The target was the Fe-S cluster assembly iron-binding protein IscA from Acidaminobacter.

Target sequence: MKLILSEEVLSFAASKGEKALTVDLFTAGNSCIPVSEPHVHFGPPKDPVHKYDVLEQDGLKIYIFKGADAKKGEIRIHVKRFLGMKSLEAEGLNML

Starting binder: SAAERAVIYLILKGSSEAFDEAEALIDFIANNAEDKKGGRRDAKELKKLIKKNRGKSRKAIEKDARKVFASIGSGSAFEFVLAMLNN

Backbone model:
Amino acid sequence: MKLILSEEVLSFAASKGEKALTVDLFTAGNSCIPVSEPHVHFGPPKDPVHKYDVLEQDGLKIYIFKGADAKKGEIRIHVKRFLGMKSLEAEGLNML
Amino acid sequence: SAAERAVIYLILKGSSEAFDEAEALIDFIANNAEDKKGGRRDAKELKKLIKKNRGKSRKAIEKDARKVFASIGSGSAFEFVLAMLNN
């Protein structure tokens, strides 16, 4: 599985002084749209040893939830903006 | 993002209560954003969309919302939420 970080992700991490990011999968409970959703945040997860695989790439420590499945073998992380708020977003994960 | 999808969902739901919730969430996001000027500009566009569409049909809301969310960079998220609601 191949992980690709955009240049903007690297710049965003540097601007915040962050050295790690975590890719998680959240499942909405009893919502009208019961979907699993990837969530990317800076910093390590609470339980890094048991629930995550660890990669080191582009100067960052990357935690990816165990069992992550990538379309076409690639996960891409990029910066997205909504109403002026930046966030990290992952593409290429199989969900549901 | 989850915040983006929540705003889209509430607007597509289109009840008066959902629109009130959408406006509150829009303000919360824009007031806490790194780019407050850009966020407030886009928030005005979304509030204008809401005001124009209060009381209108789901199809009318959908047509206007598609254009506005595309214009603020959320076209992909809009189409994802719409597809989920239509299935």

The structures and changes in binding described here were all computed, not measured.

Relative to the starting design, S76R strengthened the predicted association with the target. Ser76, in the binder's fifth helix, had made no steady contact. Arginine formed a salt bridge with target Glu89 and a hydrogen bond to the backbone of target Ala90, so its length and positive charge probably suited this acidic patch. This mutant became the best design so far.

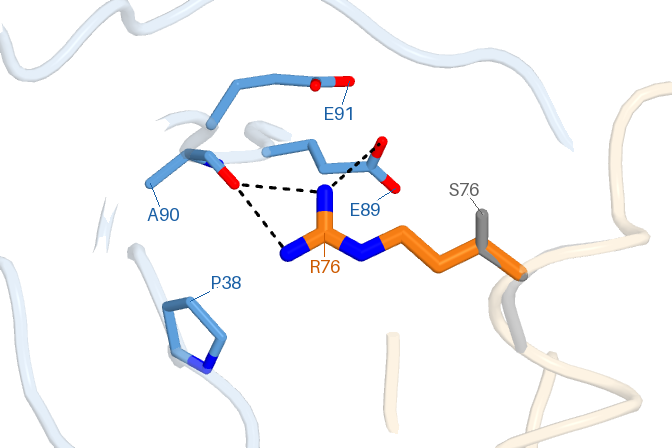
S76R is shown near target Glu89 and Ala90, with the old side chain gray, the new one orange and target residues blue. Only one of the repeated predictions is pictured each time, with dashes for its possible hydrogen bonds; a bond that most other predictions lack is treated as absent in the text.

Against the best design so far, D35Q with A43E likely tied on binding. In a binder loop, Gln35 kept the aspartate's backbone hydrogen bond to target Gly84 and added a hydrogen bond to target Arg81. Glu43, in the third helix, only grazed target Leu83, as alanine had. Small losses elsewhere may have offset the new bond, and neither replacement was kept.

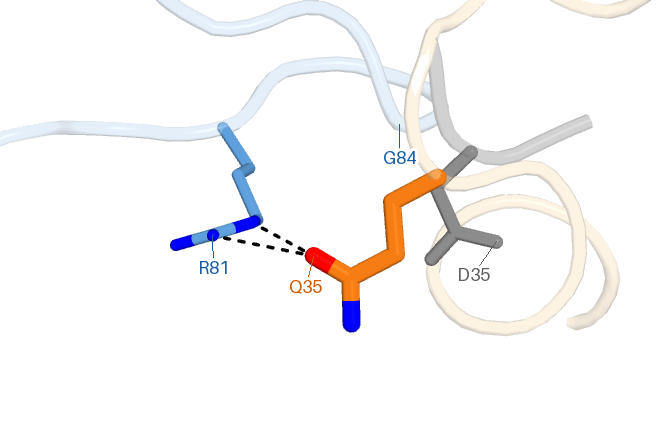
D35Q is shown with target Arg81 and Gly84.

When the binder took on E45I and F80Y, its predicted engagement was enhanced. Position 45, in the third helix, made no steady contact with either side chain. In the fifth helix, Phe80 had rested on target Phe26, Val35, Ser36 and Glu37; tyrosine gave up Ser36 but also reached Thr27, Ala28 and His39. An aromatic ring with a polar tip plausibly suited this mixed surface, though its effect was not isolated. Both replacements were carried forward.

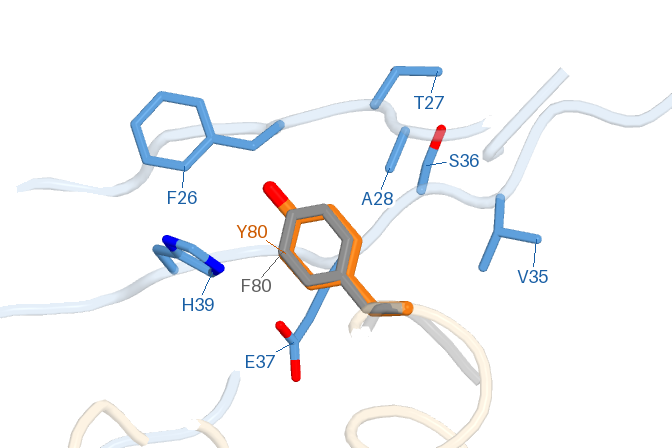
F80Y is shown with target Phe26, Thr27, Ala28, Val35, Glu37 and His39.

Relative to the best design so far, A43M, I72M and S74I together strengthened the modelled association. Binder Met43 still only brushed target Leu83, and Met72, in the fourth helix, lay against target Phe82 as isoleucine had. Ile74, in the fifth helix, packed on that ring, which serine had scarcely reached. Fuller hydrophobic cover was a possible explanation, although binder Ala3 and Phe69 lost contact with the ring. All three replacements were kept.

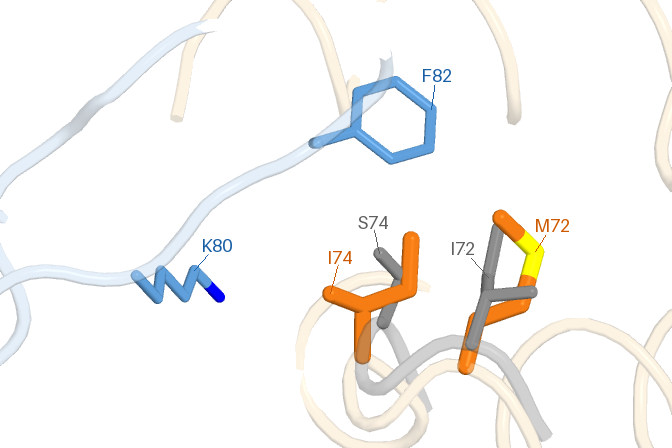
S74I and I72M are shown with target Lys80 and Phe82.

G73W likely tied on binding with the best design so far. The binder's loop glycine had no steady partner, and the tryptophan mutant added only a backbone hydrogen bond to target Lys80. The large ring apparently found no surface to cover, and it was not kept.

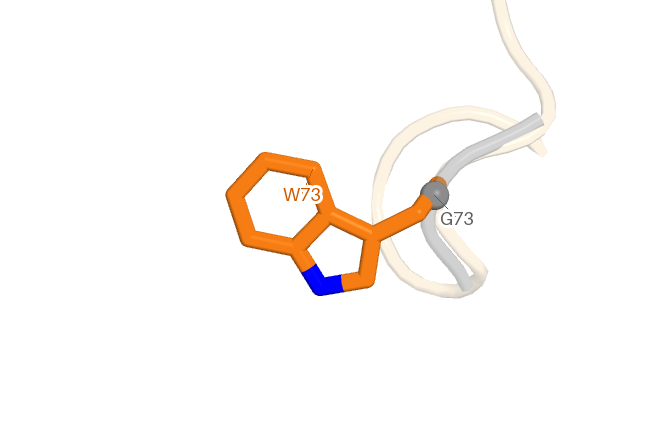
G73W is shown, with no target residue near enough to be drawn.

With the reversion I74S, the binder's predicted engagement was preserved. Serine lost the isoleucine's packing on target Phe82, while binder Ala3 and Phe69 regained theirs. Ile74 therefore seemed dispensable, and the earlier gain more probably came from Met43, Met72 or both. The best design so far retained Ile74.

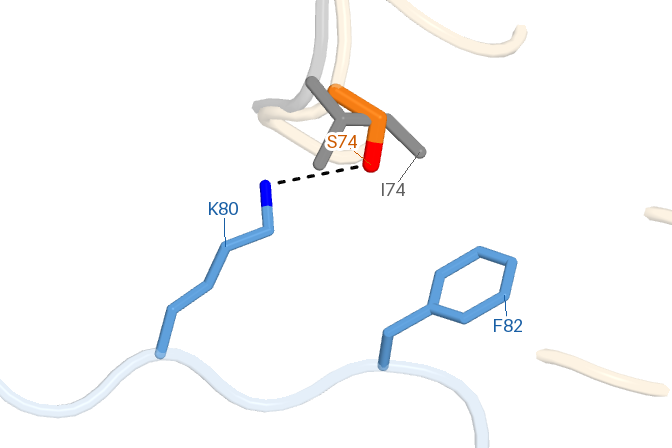
I74S is shown with target Lys80 and Phe82.

E34F greatly weakened the predicted association relative to the best design so far. Glu34, in a binder loop, had only skimmed target Gly84 and Lys86. Phenylalanine packed against target Phe12, Phe42, Val79, Lys86, Ser87 and Leu88, and made a backbone hydrogen bond with Lys86. These contacts did not explain the loss, though fitting the ring may have strained the loop. The mutant was discarded despite its broader contact.

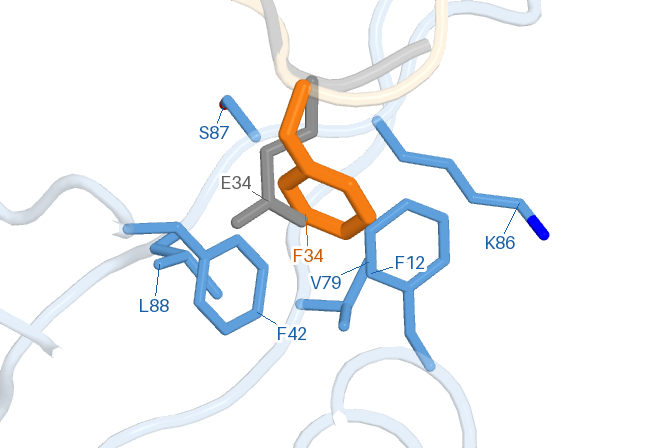
E34F is shown with target Phe12, Phe42, Val79, Lys86, Ser87 and Leu88.

Against the best design so far, R76M with Y80H likely lost heavily on binding. Binder Arg76 by now lay against target Glu37 and Met95; methionine kept Met95 but traded Glu37 for Pro38. Binder His80 hydrogen-bonded to target Glu37, yet lost the tyrosine's packing on Thr27, Val35 and His39. Removing a positive charge near an acid and shrinking the ring could each have hurt. Neither replacement was kept.

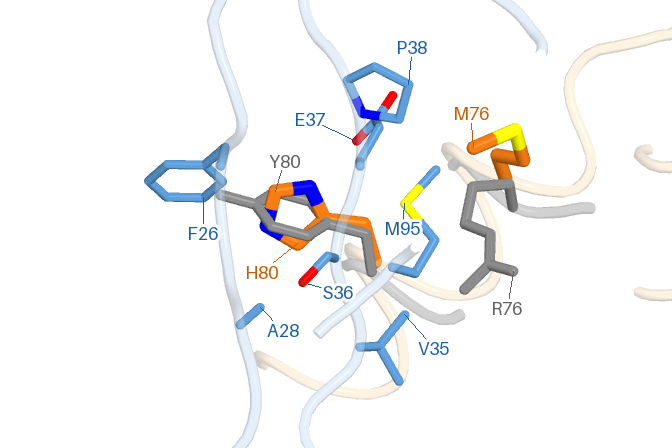
Y80H and R76M are shown with target Phe26, Ala28, Glu37, Pro38 and Met95.

When the binder took on I26M, I29V and A77F, its predicted engagement was severely impaired. In the second helix, Met26 still met target Leu83, and Val29 still met Leu83 and Met85. Phe77, in the fifth helix, packed on target Lys80, whereas alanine had grazed Glu37. Binder Val7 and Leu46 lost their respective contacts with target Phe82 and Leu83, suggesting a disturbed hydrophobic fit, although other contacts formed. No single replacement could be blamed, and all were dropped.

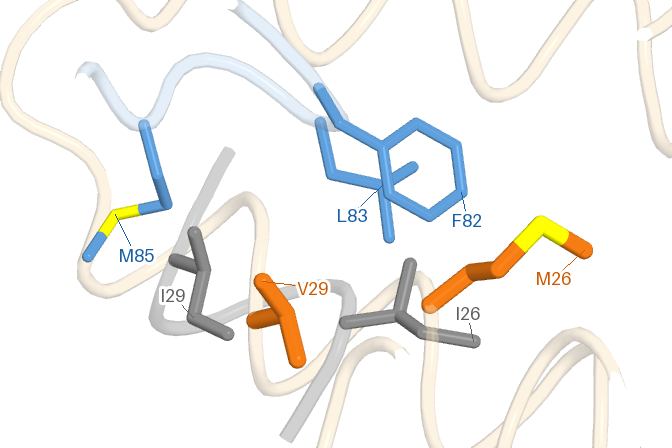
I29V and I26M are shown with target Phe82, Leu83 and Met85.

Relative to the best design so far, E4M with N87Q did not appreciably alter the predicted association. Glu4, in the binder's first helix, had formed a salt bridge with target Lys80 but sat near the like-charged target Glu37. Methionine removed both attraction and repulsion, which perhaps cancelled, and still packed on target Phe82. At the binder's C-terminus, Gln87 hydrogen-bonded to the backbone of target Gly29, which asparagine had only brushed. Neither was adopted.

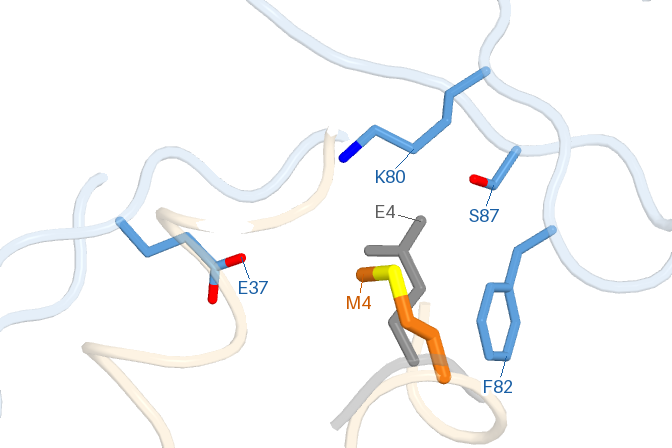
E4M is shown with target Glu37, Lys80, Phe82 and Ser87.

Combining E4M, G73W and N87Q likely tied on binding with the best design so far. Binder Met4 again kept target Phe82 without the glutamate's charge interactions, while Trp73 and Gln87 made hydrogen bonds involving backbone atoms with target Lys80 and Gly29, respectively. Replacements that had been neutral stayed neutral together, and none was kept.

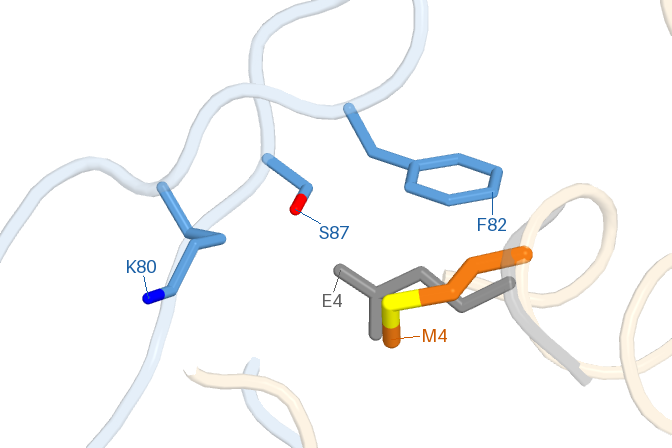
E4M is shown with target Lys80, Phe82 and Ser87.

With D42E and L46K in its third helix, the binder's predicted engagement was impaired. Glu42 preserved the aspartate's hydrogen bond to the backbone of target Leu83 and also touched target Phe82. Lys46 packed on both those residues, as leucine had. Placing a charge against these hydrophobic side chains may have been costly, but the longer acid could also have contributed. Both replacements were rejected.

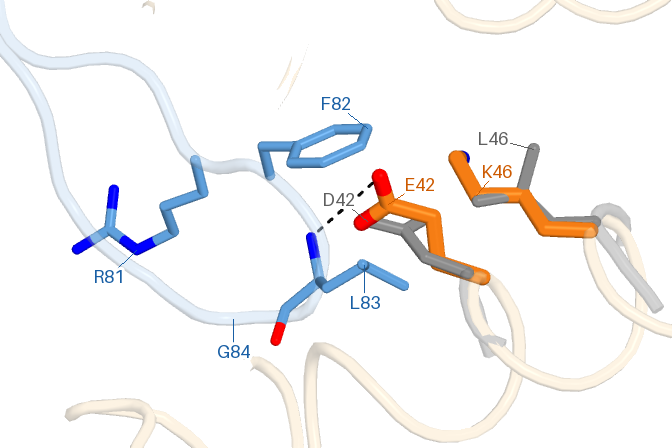
D42E and L46K are shown with target Phe82, Leu83 and Gly84.

G38Q with G73W weakened the modelled association relative to the best design so far. In the binder's third helix, Gln38 packed on target Arg81 and Gly84, where glycine had only skimmed Gly84. Trp73 now leaned on target Lys80. Since G73W alone had been neutral, suspicion fell on Gln38, perhaps through crowding or loss of glycine's backbone freedom. The pair was dropped.

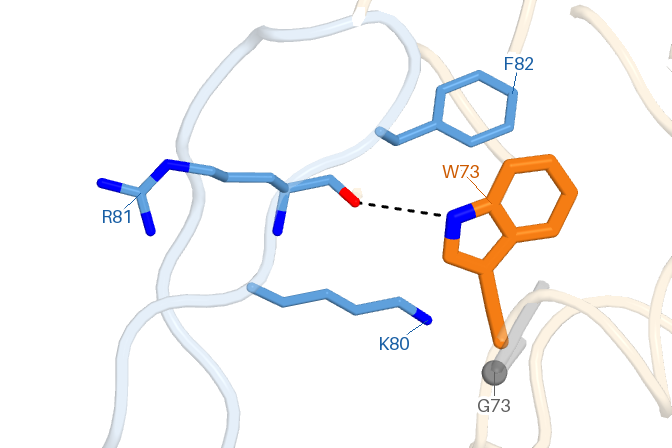
G73W is shown with target Lys80, Arg81 and Phe82.

Against the best design so far, G39W likely tied on binding. Gly39, in the binder's third helix, had lain just within reach of target Leu83 and Gly84. Tryptophan packed on Leu83, and binder Glu34 regained a backbone hydrogen bond with target Gly84. There was apparently room for bulk but little reward for it, and glycine stayed.

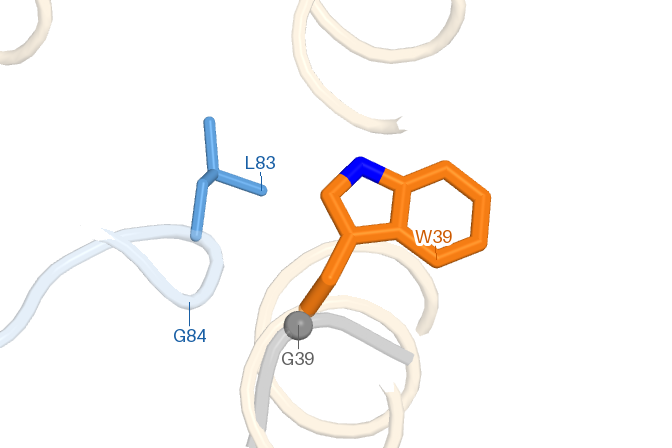
G39W is shown with target Leu83 and Gly84.

When the binder took on R5K, its predicted engagement was impaired. Arg5, in the first helix, had formed a salt bridge with target Glu37 while hydrogen-bonding to and packing on target His39. Lysine kept only the salt bridge, and binder Tyr80 lost contact with target Val35. Charge alone thus seemed insufficient; arginine's broad, flat guanidinium group could serve both partners. Arg5 was retained.

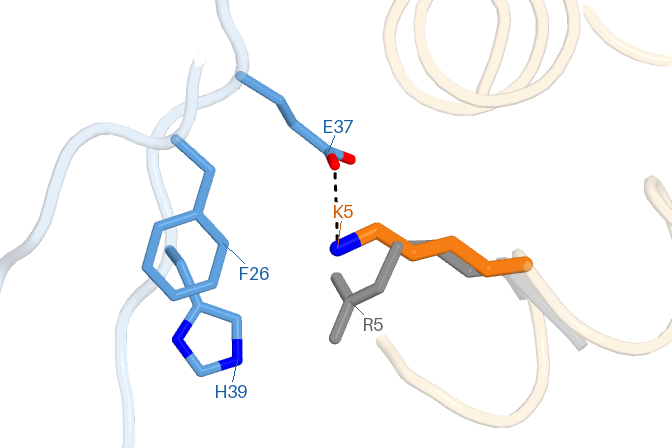
R5K is shown with target Phe26, Glu37 and His39.

Relative to the best design so far, E34N left the predicted association essentially unchanged. The binder's glutamate had grazed target Gly84 and Lys86, and asparagine grazed only Gly84. This loop position apparently needed no charge and accepted a small polar residue far better than phenylalanine. The replacement was not adopted.

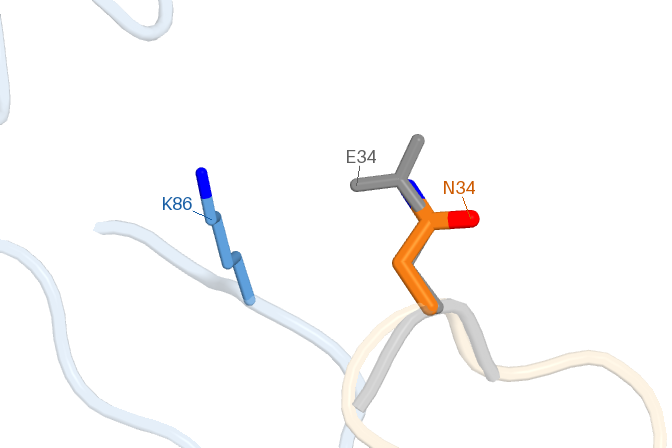
E34N is shown with target Lys86.

E79P likely lost on binding against the best design so far. Both side chains made only glancing contact with target Val35, but binder Arg76 lost its packing on target Glu37. Proline lacks the backbone hydrogen that a helix uses for bonding, so it may have distorted the fifth helix, which carried Arg76 and Tyr80. It was discarded.

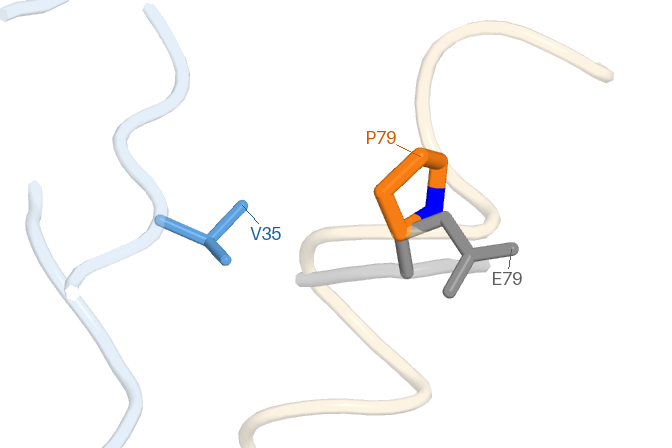
E79P is shown with target Val35.

With E4R and M72Y, the binder's predicted engagement was sharply impaired. Binder Arg4 exchanged the salt bridge to target Lys80 for one to target Glu89 and still touched target Phe82. Tyr72 packed on that ring as methionine had, but binder Val7 lost contact with it while Phe69 gained it. A rigid tyrosine crowding the site, or a positive charge near target Lys80, might have been responsible. Neither was kept.

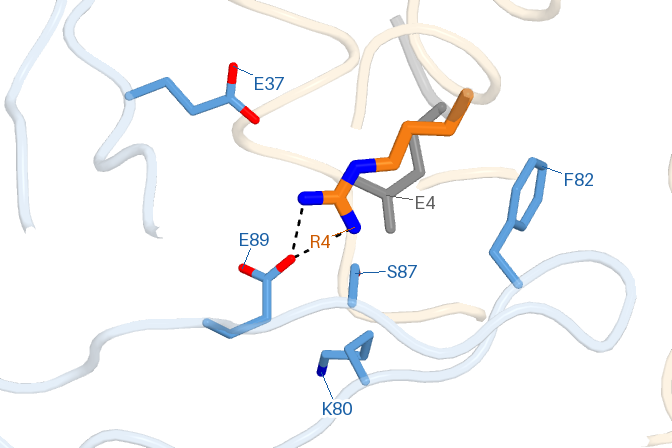
E4R is shown with target Glu37, Lys80, Phe82 and Glu89.

Relative to the best design so far, D42E, M43A and Y80F together weakened the predicted association. Binder Glu42 kept the aspartate's contacts with target Leu83, and Ala43, like methionine, scarcely reached it. Binder Phe80 regained target Ser36 but lost Thr27, Ala28 and His39. This fitted a preference for tyrosine, without separating it from the other replacements, and the mutant was dropped.

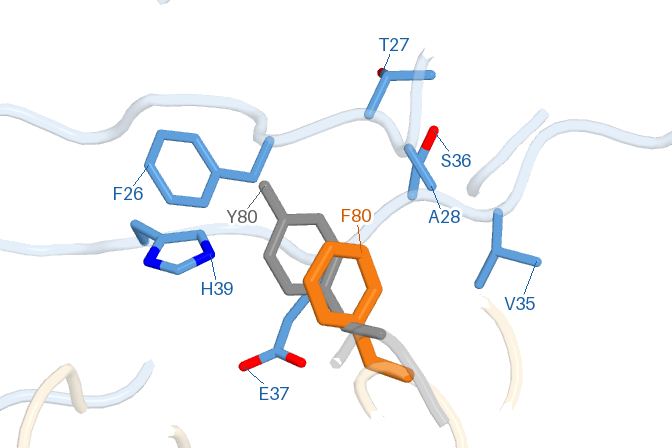
Y80F is shown with target Phe26, Thr27, Ala28, Ser36 and His39.

The best design overall carried A43M, E45I, I72M, S74I, S76R and F80Y. It was predicted to bind far better than the starting design, with a confidently modelled interface.

Final binder: SAAERAVIYLILKGSSEAFDEAEALIDFIANNAEDKKGGRRDMKILKKLIKKNRGKSRKAIEKDARKVFASMGIGRAFEYVLAMLNN

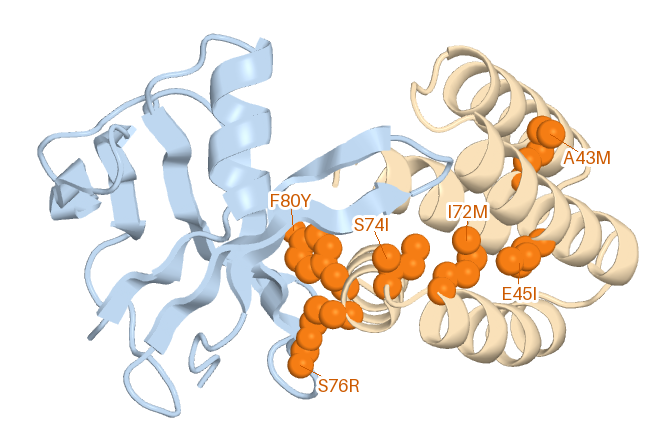
The whole final complex is shown with the target pale blue, the binder pale orange and side chains that differ from the start as orange spheres.

The predictions favored a hydrophobic cradle for target Phe82, Leu83 and Met85, supplied by binder Val7, Ile26, Ile29, Leu46 and Met72, with Asp42 hydrogen-bonding to the backbone of target Leu83. On the target strands bearing Phe26, Val35, Glu37 and His39, they favored arginine at binder position 5 and probably tyrosine at 80. Arginine at 76 was preferred to serine. Met43 and Ile45 came with improved mutants but had no demonstrated interface role, and position 74 accepted serine or isoleucine.

The predictions disfavored lysine at binder position 5, phenylalanine at 34 and proline at 79. With less certainty, because they came in combinations, they also disfavored Arg4, Gln38, Glu42, Lys46, Tyr72, Met76, His80 and the grouping of Met26, Val29 and Phe77. Tryptophan at 39 or 73 brought no predicted gain. Overall, the models favored preserving the hydrophobic fit and matching the polar surface around target Glu37 over simply adding contacts.